The target was the carboxypeptidase-like regulatory domain-containing protein from Seonamhaeicola.

Target sequence: MKTIKLLLLLFFVGNSYLHAQKITGKVSSSKKGLHAVKVYLKGTAKESTTDKSGLFTIENVEPGTYTIVASYDGYKNVEKEITVEGHVTIIRLVLKEDES

Starting nanobody, numbered sequentially along the chain: QVQLQESGGGLVQAGGSLRLTCALSERPSGLNSEGWFRQPPGKEREFVASLRLSGGITHYTDSVKGRFTISRDNAENTLYLQMNSLKTEDTAVYYCAALVRRPNDENLYTLYWGQGTQVTVSS

All structures and binding changes described here were predicted by computation rather than observed in experiments.

## Step 1: L99F

The first change enlarged L99, a residue in the binder's CDR3 loop that only grazed target I90. Computed binding stayed about level. F99 packed against target L10 and I90, but binder R102 lost its hydrogen bond to the backbone of target T83, so gain and loss may have cancelled. The starting design remained the incumbent, the best design so far.

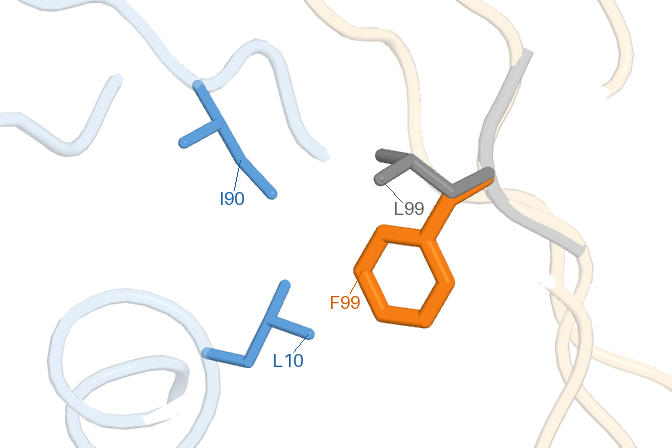
L99F beside target L10 and I90, with the old side chain in gray, the new one in orange and target residues in blue. In every panel, a dashed line is a polar contact in that particular model; the text counts only contacts that most of the models share.

## Step 2: N107H

In CDR3, N107 lay against target R92, and their backbones were hydrogen-bonded. Histidine was predicted to leave binding essentially unchanged and was not adopted. It preserved both interactions, as might be expected where the hydrogen bond does not involve the side chain.

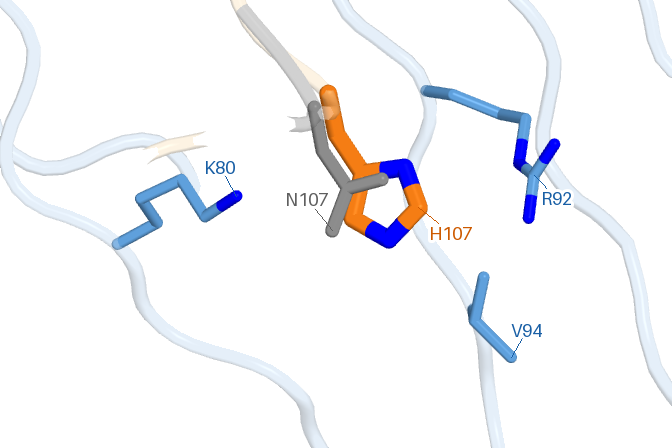
N107H with target K80, R92 and V94.

## Step 3: Y112H

Y112, at the end of CDR3, rested on G86 in a target loop. Exchanging it for histidine made little difference to computed binding, and tyrosine stayed. The smaller ring still covered G86, although the binder shifted and its R102 lost the hydrogen bond to target T83.

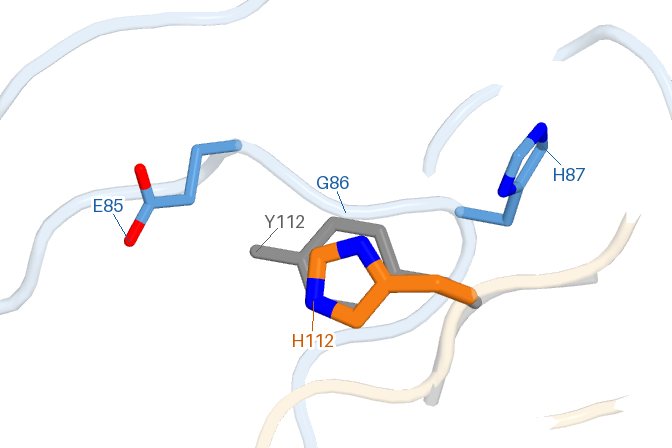
Y112H with target E85, G86 and H87.

## Step 4: L111T

CDR3 residue L111 packed against target V88 and formed backbone hydrogen bonds with H87 and V88 of the same target strand. With threonine here, computed binding went down and the change was rejected. The variant could not be placed reliably on the target; a shorter, more polar side chain plausibly covered V88 less well.

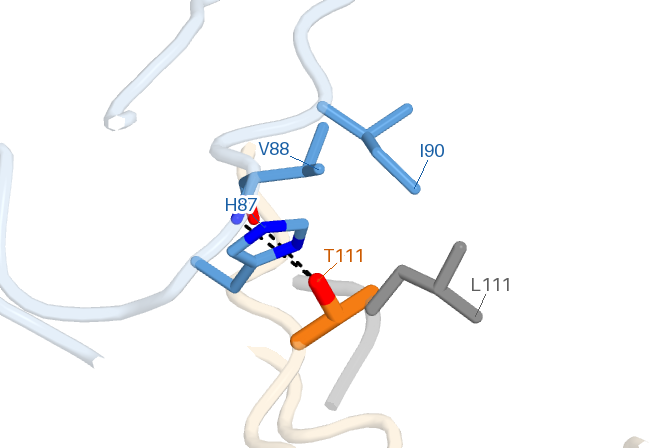
L111T with target H87, V88 and I90.

## Step 5: Y109W

Y109 in CDR3 engaged target I90 through a hydrogen bond between backbones. Tryptophan was predicted to boost binding, and this variant became the incumbent. W109 kept the bond and also packed against target I90 and R92. Its broader ring probably helped by covering both the isoleucine and the hydrocarbon stem of the arginine.

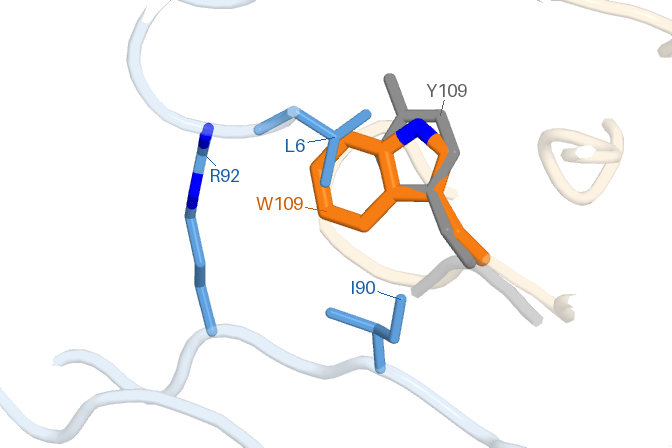
Y109W with target L6, I90 and R92.

## Step 6: L99G and E106Y

This step altered CDR3 at L99, which brushed target I90, and at E106, which had no stable partner on the target. Computed binding fell steeply, no dependable complex emerged, and both changes were discarded. Glycine may have loosened the base of the loop, or the lost negative charge may have mattered; the effects could not be separated.

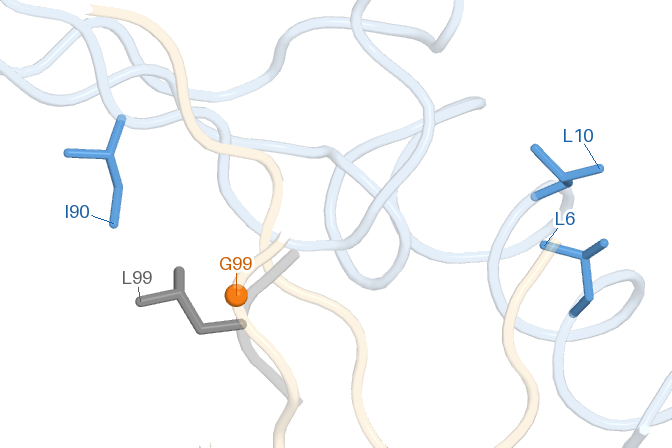
L99G with target L6, L10 and I90.

## Step 7: R102H and T110S

In the incumbent's CDR3, R102 hydrogen-bonded to the backbone of target T83 and lay against target E85, forming a salt bridge with it. T110 also packed on E85. Replacing them with histidine and serine was predicted to boost binding, and both changes were carried forward.

The binder moved, leaving H102 in faint contact with target T83 and E85, and S110 with target E85, G86, V88 and T89. These lighter contacts did not explain the gain, and neither change could be credited alone. The salt bridge, however, was evidently dispensable in this setting.

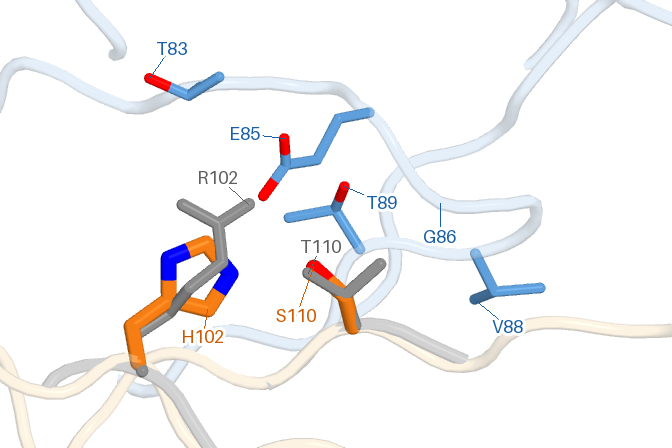
R102H and T110S with target T83, E85, G86, V88 and T89.

## Step 8: L111H

Histidine was next placed at binder position 111, where leucine covered target V88 and bonded to the strand's backbone. It was predicted to diminish binding and was dropped. The backbone bonds survived, but the packing on V88 did not. Binder W109 also lost its packing on target R92, while binder L99 reached target L7. A polar ring seemed a poor match for this nonpolar surface.

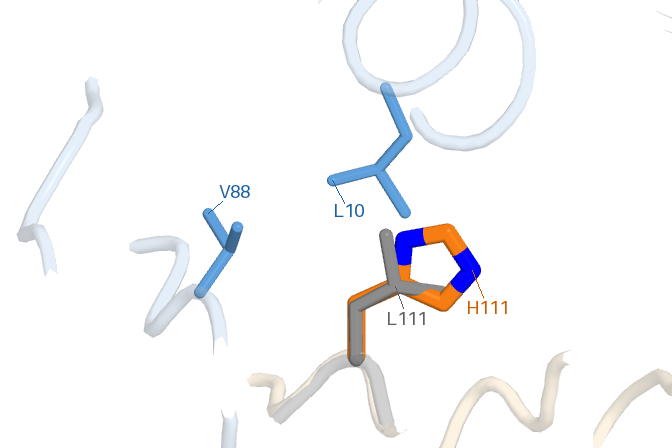
L111H with target L10 and V88.

## Step 9: L108D

L108 in CDR3 nestled against target I82 and I91. Aspartate sent computed binding sharply down, so leucine was retained. No reliable bound arrangement was found, probably because the change removed hydrophobic packing and put a charge beside isoleucines that could not compensate for its lost water.

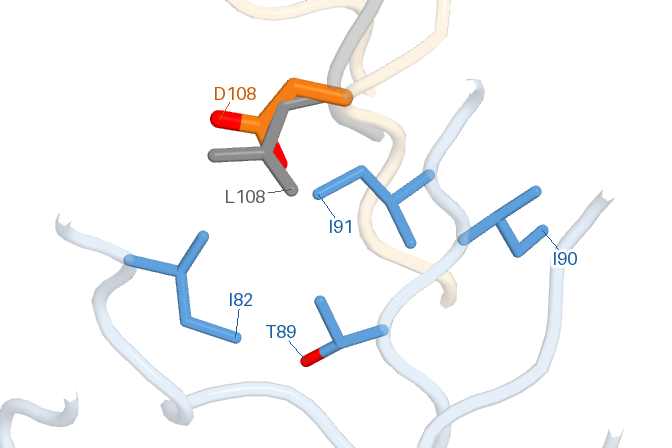
L108D overlaid on the incumbent's pose, with target I82, T89, I90 and I91.

## Step 10: W109I

Binder W109, backbone-bonded to target I90 and packed against I90 and R92, was changed to isoleucine. The change was predicted to diminish binding greatly and was not kept. In a shifted pose, I109 maintained the bond and the packing on I90 but no longer reached R92. Together with step 5, this suggested that the position rewarded a broad aromatic surface rather than hydrophobicity alone.

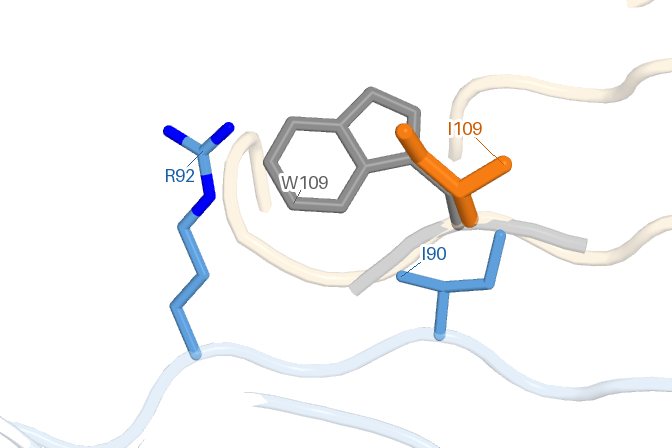
W109I with target I90 and R92.

## Step 11: N107W and L111W

Tryptophan replaced both binder N107, which lay on target R92, and binder L111, which lay on target V88; each also made backbone bonds to the target. Computed binding went down markedly, and the incumbent stood. The complex could not be modelled with confidence. Bulky rings may have obstructed the pairing of backbones, but either change could have been responsible.

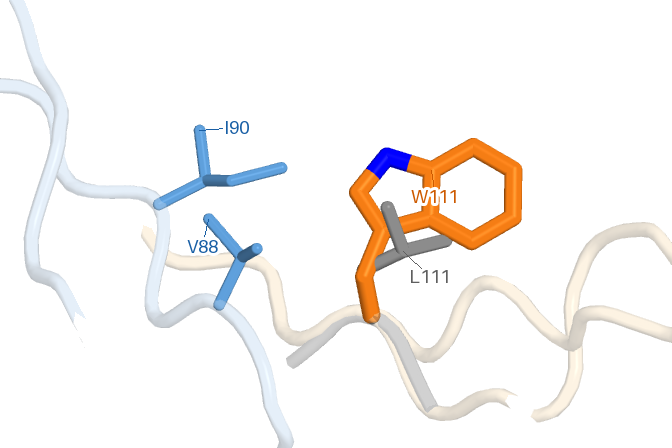
L111W overlaid on the incumbent's pose, with target V88 and I90.

## Step 12: R101Q

R101 in CDR3 had no persistent contact with the target. With glutamine in its place, computed binding went up, giving a new incumbent. Q101 made no lasting contact either, so the effect was presumably indirect. Removing a positive charge might have altered the loop's preferred shape or eased its approach to a site bearing target K80 and R92.

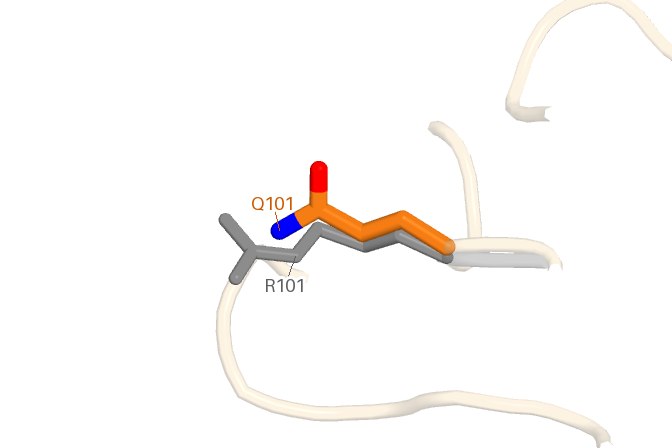
R101Q, with no target residue near enough to be drawn.

## Step 13: Y112N

Binder Y112, still resting on target G86, was changed to asparagine. Computed binding hardly moved, and the incumbent was retained. As the binder shifted, N112 traded that packing for a hydrogen bond to the backbone of target H87, and binder W113 gained packing on target V88. The exchange appeared roughly even.

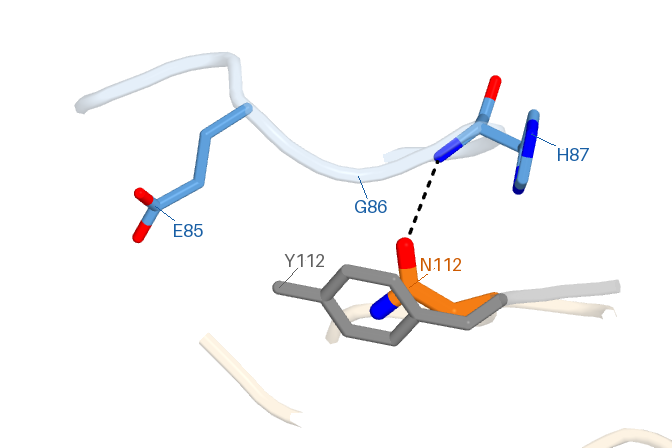
Y112N with target E85, G86 and H87.

## Step 14: Q101R and N107Q

Arginine was restored at binder position 101, where glutamine had no steady target contact, and glutamine replaced binder N107 against target R92. The pair was predicted to diminish binding severely and was rejected. The pose shifted, yet Q107 kept the backbone bond and packing with R92, and R101 again found no partner. The contacts did not account for the loss, although step 12 made the returning arginine a suspect.

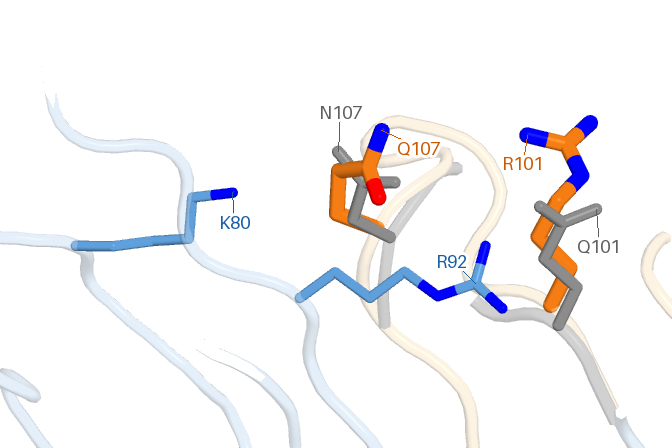
Q101R and N107Q with target K80 and R92.

## Step 15: V100I and N107Q

The same change at binder N107, the partner of target R92, was combined with isoleucine at V100, a CDR3 residue without stable target contacts. Computed binding held about steady, and neither change was taken up. Despite a shift in pose, Q107 preserved the interactions with R92, while I100 remained unengaged. This further implicated R101 in the preceding loss.

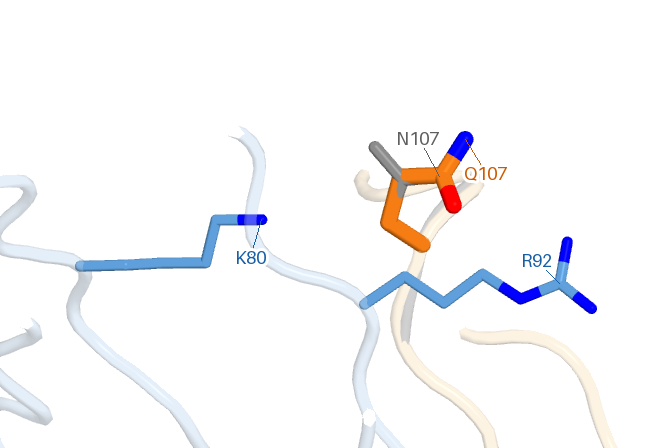
N107Q with target K80 and R92.

## Step 16: N32S and N107Q

Here N107Q, opposite target R92, was paired with serine at N32, a CDR1 residue that did not consistently touch the target. No appreciable change in binding was predicted, so the incumbent stayed. S32 added no contact, and Q107 again behaved like asparagine, suggesting that position 107 tolerated polar side chains of moderate size.

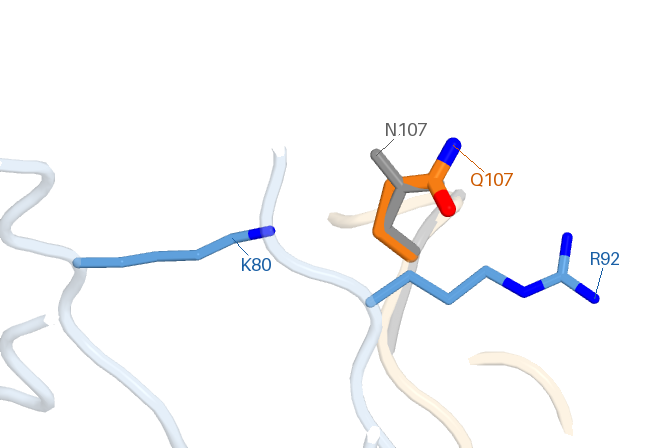
N107Q alongside target K80 and R92.

## Step 17: L111D

By now binder L111 packed against L10 in the target's helix as well as V88, while keeping its backbone bonds to target H87 and V88. Aspartate was predicted to diminish binding drastically and was discarded. The variant had no credible bound pose, consistent with the cost of burying a charge between nonpolar side chains.

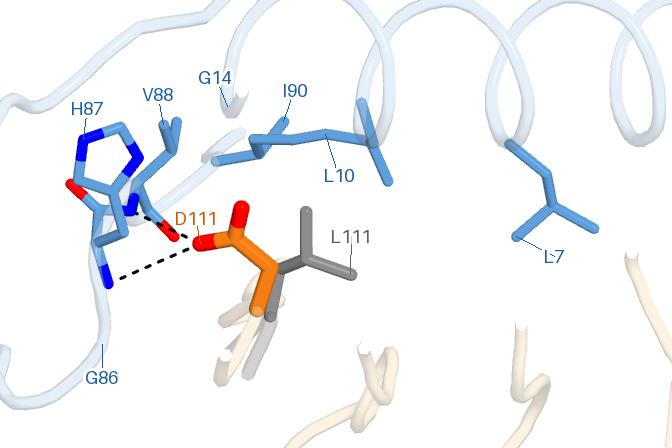
L111D with target residues including L10, H87, V88 and I90.

## Step 18: L111V and Y112Q

Valine replaced binder L111, which spanned target L10 and V88, and glutamine replaced binder Y112 over target G86. Computed binding went down, and the pair was set aside. V111 retained the backbone bonds and the packing on V88 but fell short of L10. Binder Q112 lay against target H87, and binder Q1 met target E85. Since position 112 had tolerated other polar residues, the shorter valine was the likelier cause, though it was not tested alone.

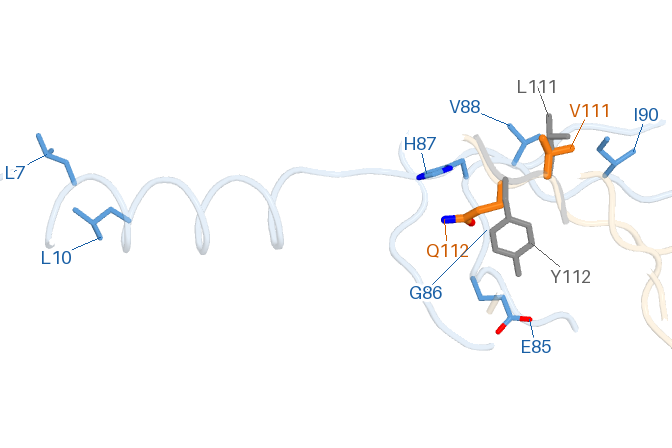
L111V and Y112Q with target residues including L10, G86, H87 and V88.

## Step 19: N32S and E34L

Both changes lay in CDR1, where neither N32 nor E34 made steady contact with the target. Together they were predicted to boost binding and were adopted. S32 and L34 likewise had no stable target partners, but binder R52 in CDR2 now packed against target T3, and binder E106 formed a salt bridge with target K2. The changes may have indirectly helped the target's helix settle against the nanobody. Step 16 hinted that E34L mattered more, without isolating it.

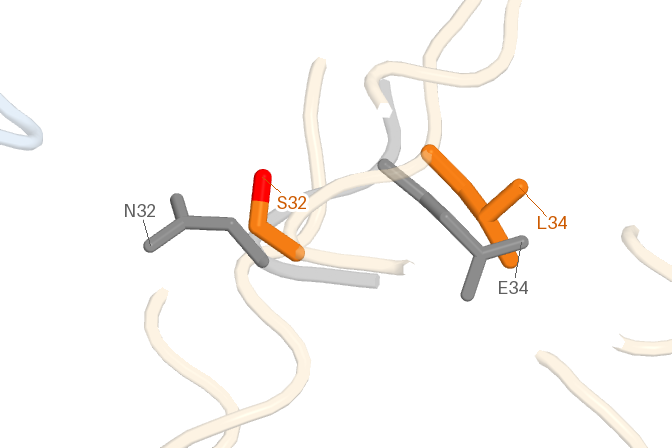
N32S and E34L, with no target residue near enough to be drawn.

## What the predictions favored

The best design came from step 19 and carried N32S, E34L, R101Q, R102H, Y109W and T110S. Its computed binding was far above that of the starting nanobody, and its interface was predicted with moderate confidence.

Final sequence: QVQLQESGGGLVQAGGSLRLTCALSERPSGLSSLGWFRQPPGKEREFVASLRLSGGITHYTDSVKGRFTISRDNAENTLYLQMNSLKTEDTAVYYCAALVQHPNDENLWSLYWGQGTQVTVSS

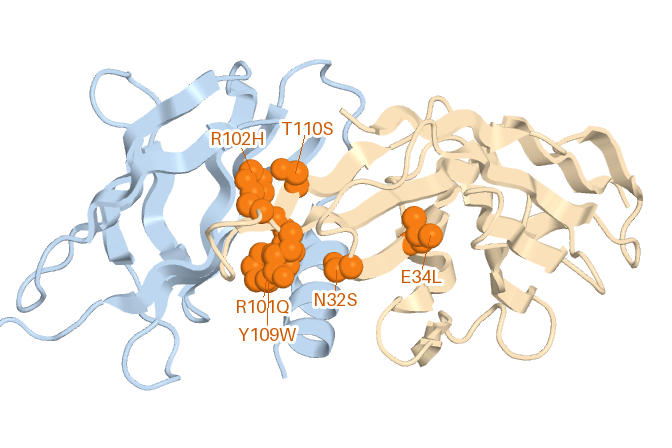
The final complex, with the target in pale blue, the binder in pale orange and the changed side chains as orange spheres.

The predictions favored a CDR3 that paired its backbone with target H87, V88, I90 and R92 through binder positions 107, 109, 111 and 113. Along this stretch they favored hydrophobic side chains: leucine at 108 against target I82 and I91, tryptophan at 109 over target I90 and, in the final model, L6, and leucine at 111 between target L10 and V88. Binder F47, H59, L99 and W113 covered more of the target's helix, while binder D105 and E106 supplied negative charges opposite target K80 and K2.

Binder positions 107 and 112 accepted several polar residues with little predicted effect. Away from direct contact, the predictions preferred glutamine to arginine at 101, and they favored R102H with T110S, and N32S with E34L, as pairs. They argued against aspartate at 108 or 111, isoleucine in place of W109, and the combinations L99G with E106Y and N107W with L111W. Position 111 appeared especially exacting: every variant that replaced its leucine, whether with a shorter, bulkier, polar or charged residue, was predicted to diminish binding.